# A nanobody at the surface of a bacterial DUF4242 protein

The starting design was a 120-residue nanobody (VHH) that sat with all three CDR loops against a bacterial DUF4242 domain-containing protein.

Target sequence: MKKYLIKREMPGISQTPQDKLEEAGKNSESVLVEMRSEGKGINQVQSYIAGDCIFCVYQADSTELIHEHGERSHFPVTEISEISDVVEHDTSGQ

Starting design: EVQLVESGGRLVRTGGSLRLSCAASGLTSRNYVASWFRQAPGKEREVVADILMSGPTIWHADFVKGRFTISRDNAKNTVYLQMNSLKPEDTAVYYCARGRYFLAGSYDHWGQGTQVTVSS

Predicted starting complex, target first:
């Protein structure tokens, strides 16, 4: 399953009350559960709220599933990029 | 064309209750977010509550928790705001709005508003 970086432009998202963010997360996961029960390969890996955006890492069988999740969960999909590599620097030296 | 019409705003005493309605017409889908906003004189419009019309998701602002309840009747394309234990601070014009995205603060359609006045 390929990994994707999803940009969601959401002005004011960094000022959203924590309980509202929790409701949004529950809503998003309930849609993913429904989609998986329909035989669709899609998972949320991690999401970052930064500035006026949410940046999500998802695994999915296609980008069409990412758009479908966005429509069903009421989250914008501004940009989708396939993640080709993850680079971690060796920080054991000085 | 989507139209939203609020009703139910009136004068009530402190401690009273009131139910606002927002009837929608021209809908092609239940796949939207409905919200109640309020605006008091000299203040900015603020979100009171949200409901996703396609599922169970609901949110209420802290300043109304335990007193106000958003709900819906999808068969009537109507969203409600039940307001209990009203305070003078709740005096405002109340608007319903509809948008595509949860949390994004972007709304495609607005009602004309209904005045709620809470007397001491």
């Amino acid at each position: 399953m390929k990994k994707y970086l999803i940009k969601r432009e959401m002005p004011g998202i960094s000022q959203t009350p924590q309980d509202k963010l929790e409701e949004a997360g529950k809503n998003s996961e309930s849609v993913l559960v429904e989609m998986r029960s329909e035989g669709k390969g899609i998972n949320q890996v991690q999401s970052y709220i930064a500035g006026d955006c949410i940046f999500c890492v998802y695994q999915a069988d296609s980008t069409e599933l990412i758009h479908e999740h966005g429509e069903r969960s009421h989250f914008p999909v501004t940009e989708i990029s396939e993640i080709s590599d993850v680079v971690e620097h060796d920080t054991s030296g000085q | 064309e989507v139209q939203l019409v609020e009703s139910g705003g009136r004068l009530v005493r402190t401690g009273g209750s009131l139910r606002l309605s927002c009837a929608a017409s021209g809908l092609t889908s239940r796949n939207y977010v409905a919200s109640w906003f309020r605006q008091a004189p000299g203040k900015e419009r603020e979100v009171v509550a949200d409901i996703l019309m396609s599922g169970p998701t609901i949110w209420h602002a802290d300043f109304v928790k335990g007193r106000f309840t958003i709900s819906r009747d999808n068969a009537k394309n109507t969203v409600y705001l039940q307001m209990n234990s009203l305070k003078p601070e709740d005096t405002a014009v109340y608007y319903c709005a509809r948008g595509r995205y949860f949390l994004a603060g972007s709304y495609d359609h607005w009602g004309q508003g209904t005045q709620v006045t809470v007397s001491s």

Residues are numbered sequentially along each chain, not by an antibody scheme. Every structure and outcome here reflects a computed view of the interface, not a laboratory measurement.

Binder D50, T57, W59, F102 and L103 lay along the helical stretch from target D19 to N27. Binder N31, V33, L52, S54 and Y101 gathered around target H74, while binder R100 formed a salt bridge with target E71. Each trial made one or more swaps in the parent sequence, the best design up to that point.

## CDR2 and CDR3 around target K20

Trial 1. Given W59->Q + L103->V, predicted binding dropped sharply. Binder W59 had hydrogen-bonded to target D19 and rested against D19 and K20, while binder L103 had nestled among target M10, I13, K20, A24 and F75. The variant could not be placed reliably. Both swaps removed nonpolar surface, a plausible cause, but their effects could not be separated.

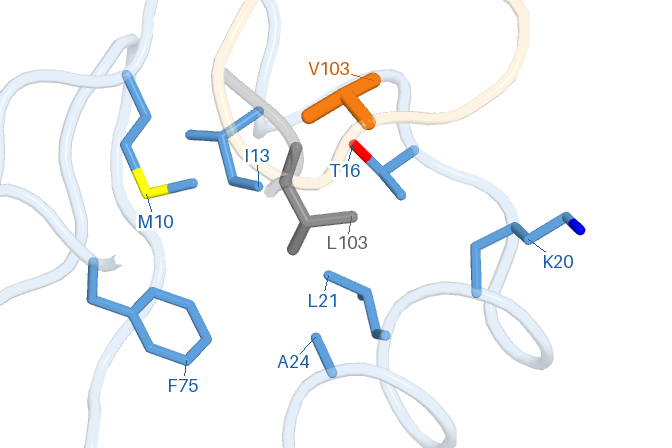
Binder L103->V near target M10, I13, K20, A24 and F75, with the old side chain gray, the new one orange and target residues blue. Here and below, any dashes link polar atoms that lie close in one sampled model; only those that persist from model to model count as bonds in the text.

Trial 2. As a result of D50->Q + T57->L, modelled affinity was lost. Neutral glutamine gave up the salt bridge from binder D50 to target K20. Leucine lay against target E23, A24 and N27 but could not keep threonine's hydrogen bond to N27. Binder N31, W59 and F102 also lost contacts, and the added packing apparently did not make up the difference.

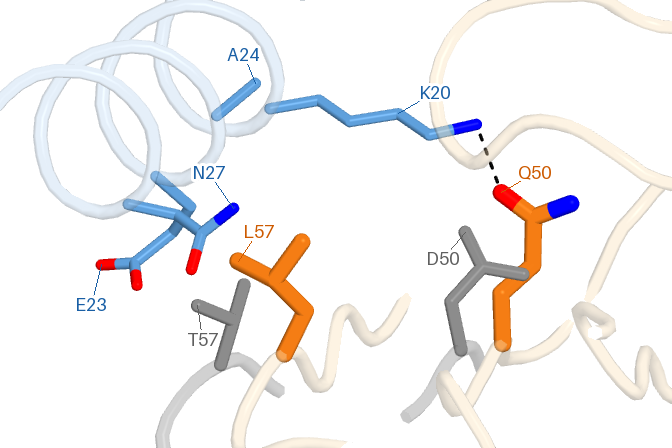
Binder D50->Q + T57->L with target K20, E23, A24 and N27.

Trial 3. Put simply, R100->K + F102->W was predicted to make the binder stick more tightly. Lysine kept the salt bridge to target E71, tryptophan kept the packing against target K20, E23 and A24, and both retained backbone hydrogen bonds with target H74. Binder W59 and L103 shed some packing. The larger ring may have fitted better, though the contacts did not explain the gain. Both swaps entered the parent sequence.

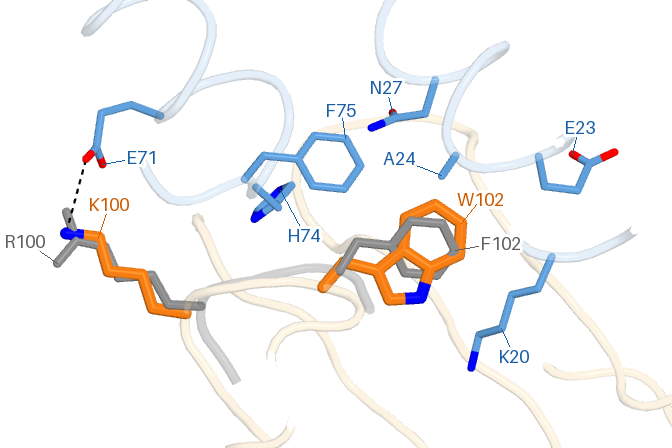
Binder R100->K + F102->W with target K20, E23, A24, E71 and H74.

Trial 4. The effect of W59->E on computed binding was strongly negative. Tryptophan had donated a hydrogen bond to target D19 and covered target K20; with glutamate, no dependable arrangement emerged. A carboxylate offers neither a donor nor a broad ring, and it may have been repelled by target D19.

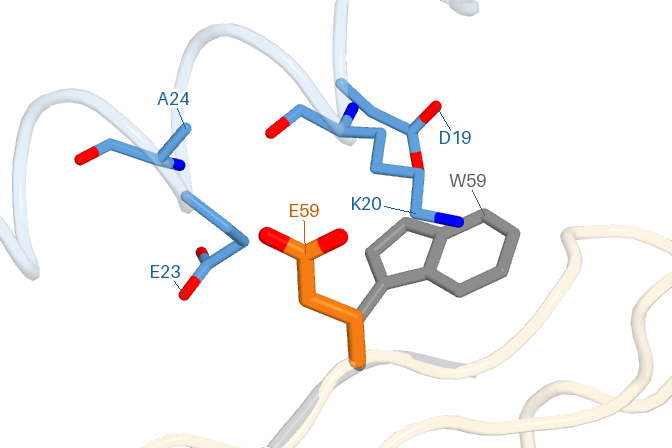
Binder W59->E, laid onto the earlier design's pose, beside target D19, K20, E23 and A24.

## Target M10, E71 and H74

Trial 5. With V33->H, expected binding fell steeply. Binder V33 had sat against target H74, and the variant had no clear position on the target. Several binder side chains already surrounded that target histidine, so there may have been no room for a larger, more polar residue.

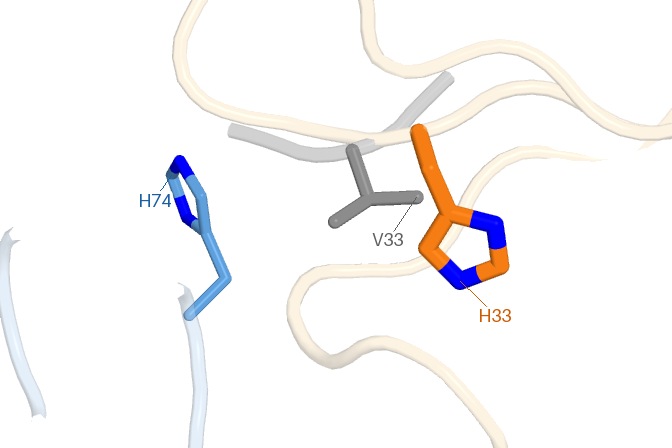
Binder V33->H beside target H74.

Trial 6. As a result of L103->T + A104->M, much predicted affinity was lost. Binder L103 had leaned on target I13 and K20, whereas binder A104 only grazed target M10 and P11. The new complex was too uncertain to interpret. As in the first trial, a shorter, branched residue at binder position 103 may have left a nonpolar patch uncovered, but neither trial tested this alone.

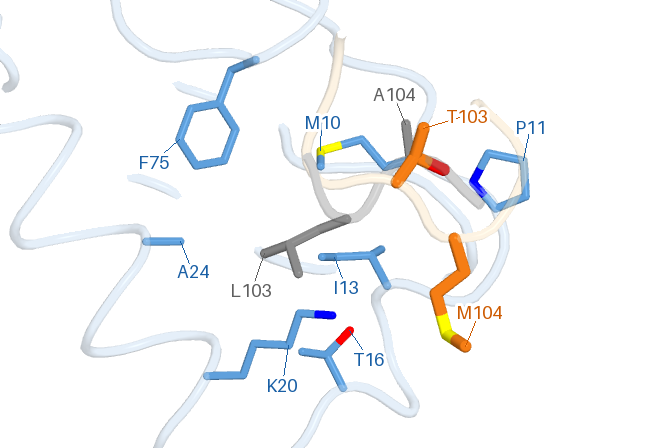
Binder L103->T + A104->M with target M10, P11, I13 and K20.

Trial 7. In short, S54->D tightened the modelled grip on the target. Aspartate kept serine's hydrogen bond to target H74 and also packed against that residue, although binder N31 lost its hydrogen bond to the backbone of target E71. A carboxylate may be a better partner than a hydroxyl for the histidine's NH. The swap was carried forward.

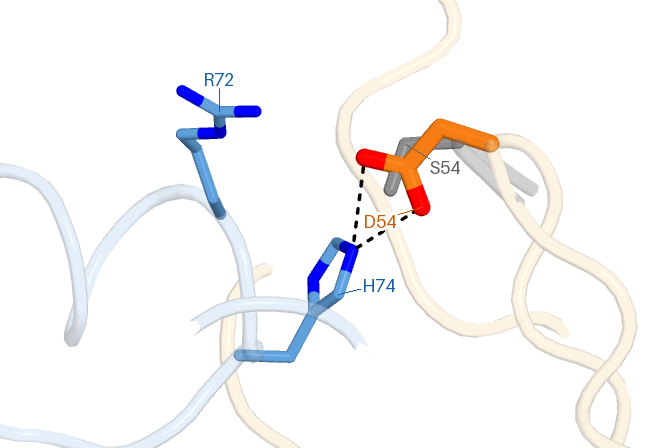
Binder S54->D with target R72 and H74.

Trial 8. The effect of K100->H on predicted binding was negative. The backbone hydrogen bond with target H74 survived, but the salt bridge to target E71 became an ordinary hydrogen bond. Histidine is mostly uncharged at neutral pH, so the result suggested that the charge mattered more than the packing regained by binder W59 and L103.

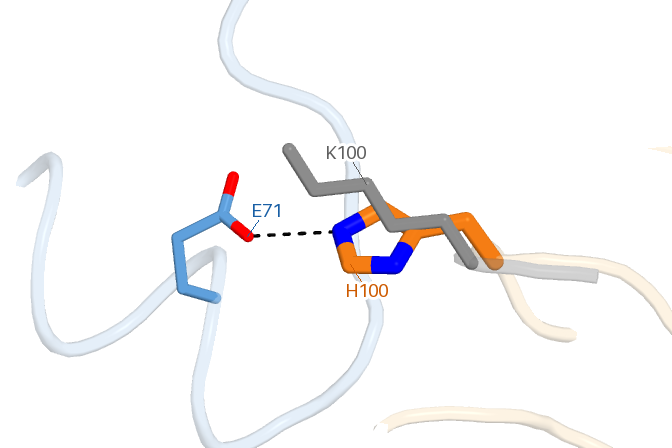
Binder K100->H beside target E71.

## The target helix from D19 to N27

Trial 9. Given T57->A, computed binding dropped. Alanine still touched target N27 but had no hydroxyl to hydrogen-bond with its amide, and extra packing by binder W59, W102 and L103 did not compensate. Leucine had lost the same bond in the second trial, which supported a role for threonine's polar group.

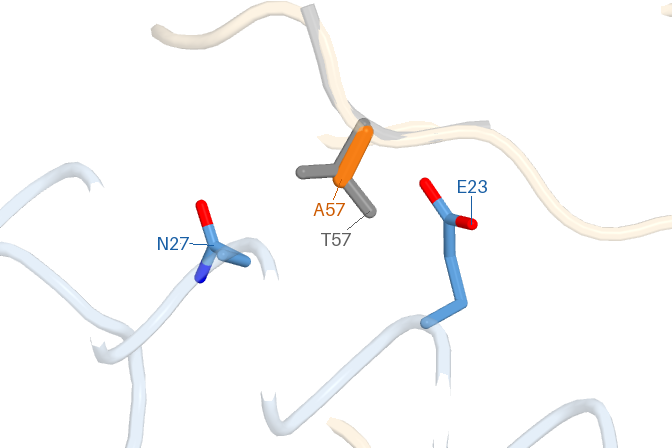
Binder T57->A with target E23 and N27.

Trial 10. Following W59->Q + A104->L, a great deal of expected affinity was lost. Binder W59 had engaged target D19 and K20, while binder A104 merely brushed target M10, P11 and P76. No trustworthy pose was found. Removing tryptophan was the likelier cause, given the fourth trial, though the bulkier leucine could have contributed.

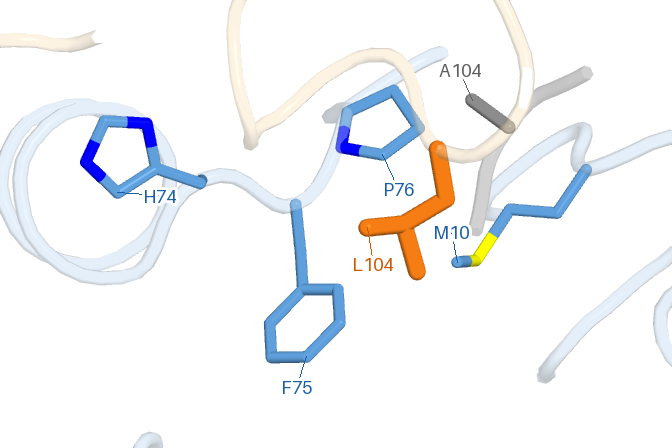
Binder A104->L, laid onto the earlier design's pose, near target M10, H74, F75 and P76.

Trial 11. Put simply, W102->R was predicted to make the binder stick far less tightly. Tryptophan had spanned target K20, E23, A24 and F75, with its backbone bonded to that of target H74. The arginine variant had no reliable placement. A flexible cation probably made a poor substitute for an aromatic ring, especially beside positively charged target K20.

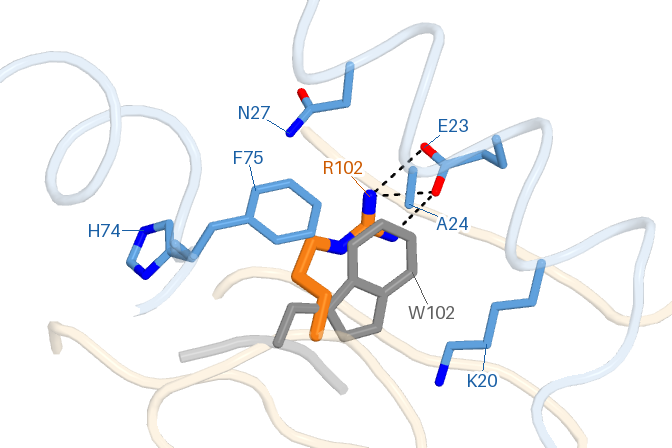
Binder W102->R with target K20, E23, A24, H74 and F75.

## The target loop from H74 to P76

Trial 12. The effect of D54->H + A104->M on modelled binding was negative. Binder H54 only skimmed target H74, losing aspartate's hydrogen bond and packing. Methionine settled against target M10 and P76, and binder N31 and L103 gained contacts. The loss at binder position 54 may have outweighed these additions, but the swaps were not isolated.

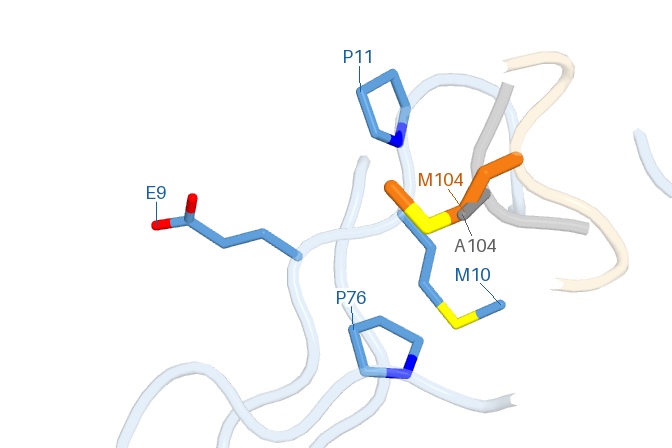
Binder A104->M with target E9, M10, P11 and P76.

Trial 13. With R30->N + L52->I, predicted binding rose. Binder position 30 made no lasting target contact before or after, and isoleucine rested on target H74 as leucine had. Binder D54 stopped packing against that histidine. The contacts offered no explanation for the improvement, and both swaps joined the parent sequence.

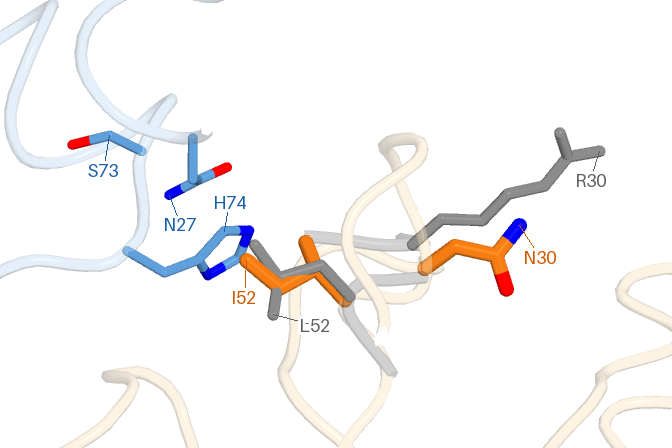
Binder R30->N + L52->I with target N27, S73 and H74.

Trial 14. As a result of N31->Y + V33->T, computed affinity suffered a large loss. Binder N31 had lightly touched target E71 and H74, and binder V33 had packed against the latter; neither replacement held a target contact. Binder K100 also lost its bonds to both target residues, suggesting that the disturbance spread from CDR1 into CDR3.

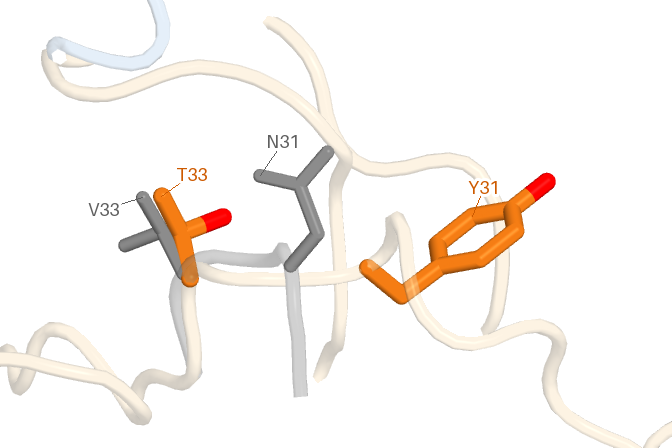
Binder N31->Y + V33->T, with the old binder laid onto the new pose and no target residue near enough to draw.

## The target helix from N27 to E34

Trial 15. In short, G55->R made the binder hold on more tightly in the prediction. Glycine had made no stable target contact. Arginine hydrogen-bonded to target N27 and S30, lay across target V31 and formed a salt bridge with target E34. Its long chain and charged tip appeared to extend the interface along the helix, and it was carried forward.

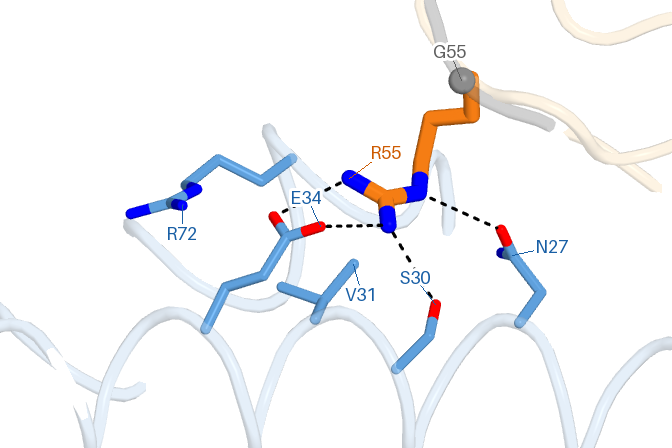
Binder G55->R with target N27, S30, V31 and E34.

Trial 16. The effect of R55->W on expected binding was strongly negative. Where arginine had reached target N27, S30, V31 and E34, tryptophan yielded no convincing complex. Bulk alone was apparently insufficient: a rigid, neutral ring cannot supply arginine's charge or its spread of hydrogen-bond donors.

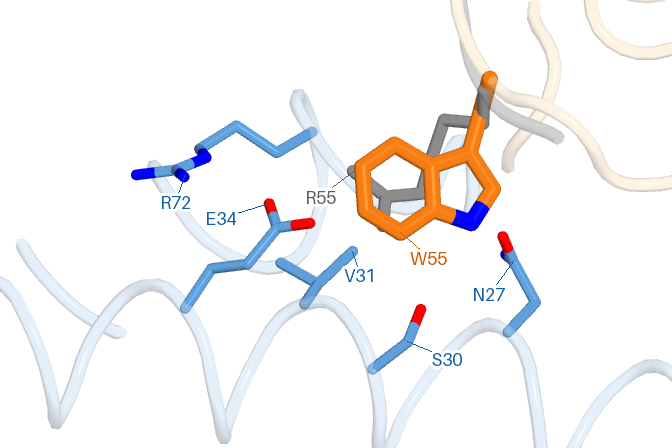
Binder R55->W, laid onto the earlier design's pose, near target N27, S30, V31 and E34.

## Around target E71 and K20

Trial 17. Given N31->T + Y101->H, predicted binding stayed about level. Binder T31 lost asparagine's faint contacts, and binder H101 kept its packing on target F75 and P76 but let go of target E71 and H74. Binder V33 and K100 also lost contacts. New packing on target H74 by binder Y32 and D54 may have compensated, though that was uncertain. The parent sequence was retained.

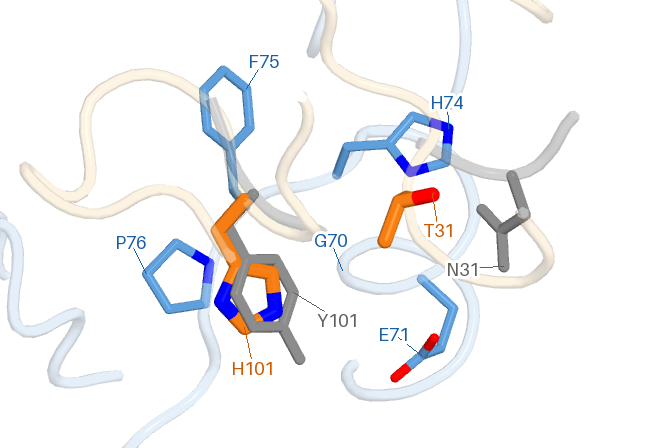
Binder N31->T + Y101->H with target E71, H74, F75 and P76.

Trial 18. As a result of D50->E, much modelled affinity was lost. The salt bridge to target K20 persisted, but binder W59 lost its hydrogen bond to target D19. Binder R55 gave up target S30 and V31 and gained a bond to the backbone of target R72. The extra methylene may have shifted CDR2 at its neighbours' expense.

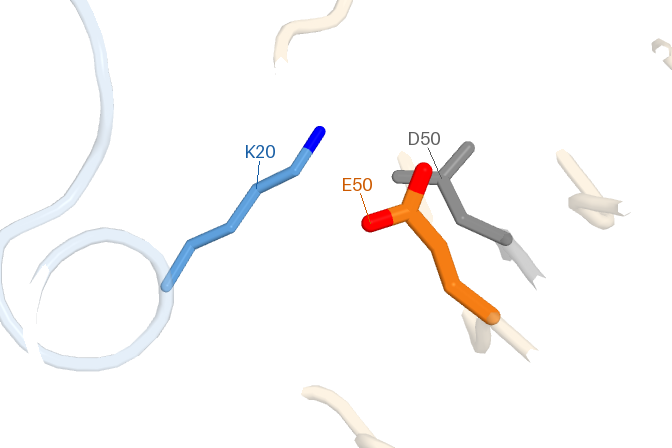
Binder D50->E beside target K20.

## The whole interface

The best design came from trial 15 and carried R30->N + L52->I + S54->D + G55->R + R100->K + F102->W. It was predicted to bind far better than the starting design, with a confidently modelled interface.

Final design: EVQLVESGGRLVRTGGSLRLSCAASGLTSNNYVASWFRQAPGKEREVVADIIMDRPTIWHADFVKGRFTISRDNAKNTVYLQMNSLKPEDTAVYYCARGKYWLAGSYDHWGQGTQVTVSS

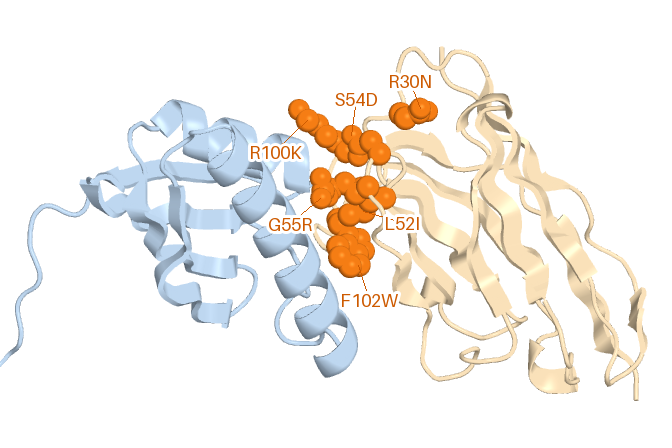
The whole final complex, with the target pale blue, the binder pale orange and side chains that differ from the start as orange spheres.

Around target D19 to A24, the predictions favored large nonpolar side chains at binder W59, W102 and probably L103, with a short acid at binder position 50 to meet target K20. Farther along the helix, they favored the hydroxyl of binder T57 facing target N27 and the long cation of binder R55 reaching target E34.

Around target H74, they favored compact nonpolar residues such as binder V33 and I52, an acceptor at binder D54 and hydrogen bonds from the CDR3 backbone. A positive charge at binder position 100 suited target E71, although one variant lost that bridge without a net penalty.

The predictions argued against putting charges in place of the interface tryptophans, crowding binder position 33 or trading polar contacts for bulk. They also favored preserving reach as well as charge, since even aspartate to glutamate at binder position 50 carried a large computed cost.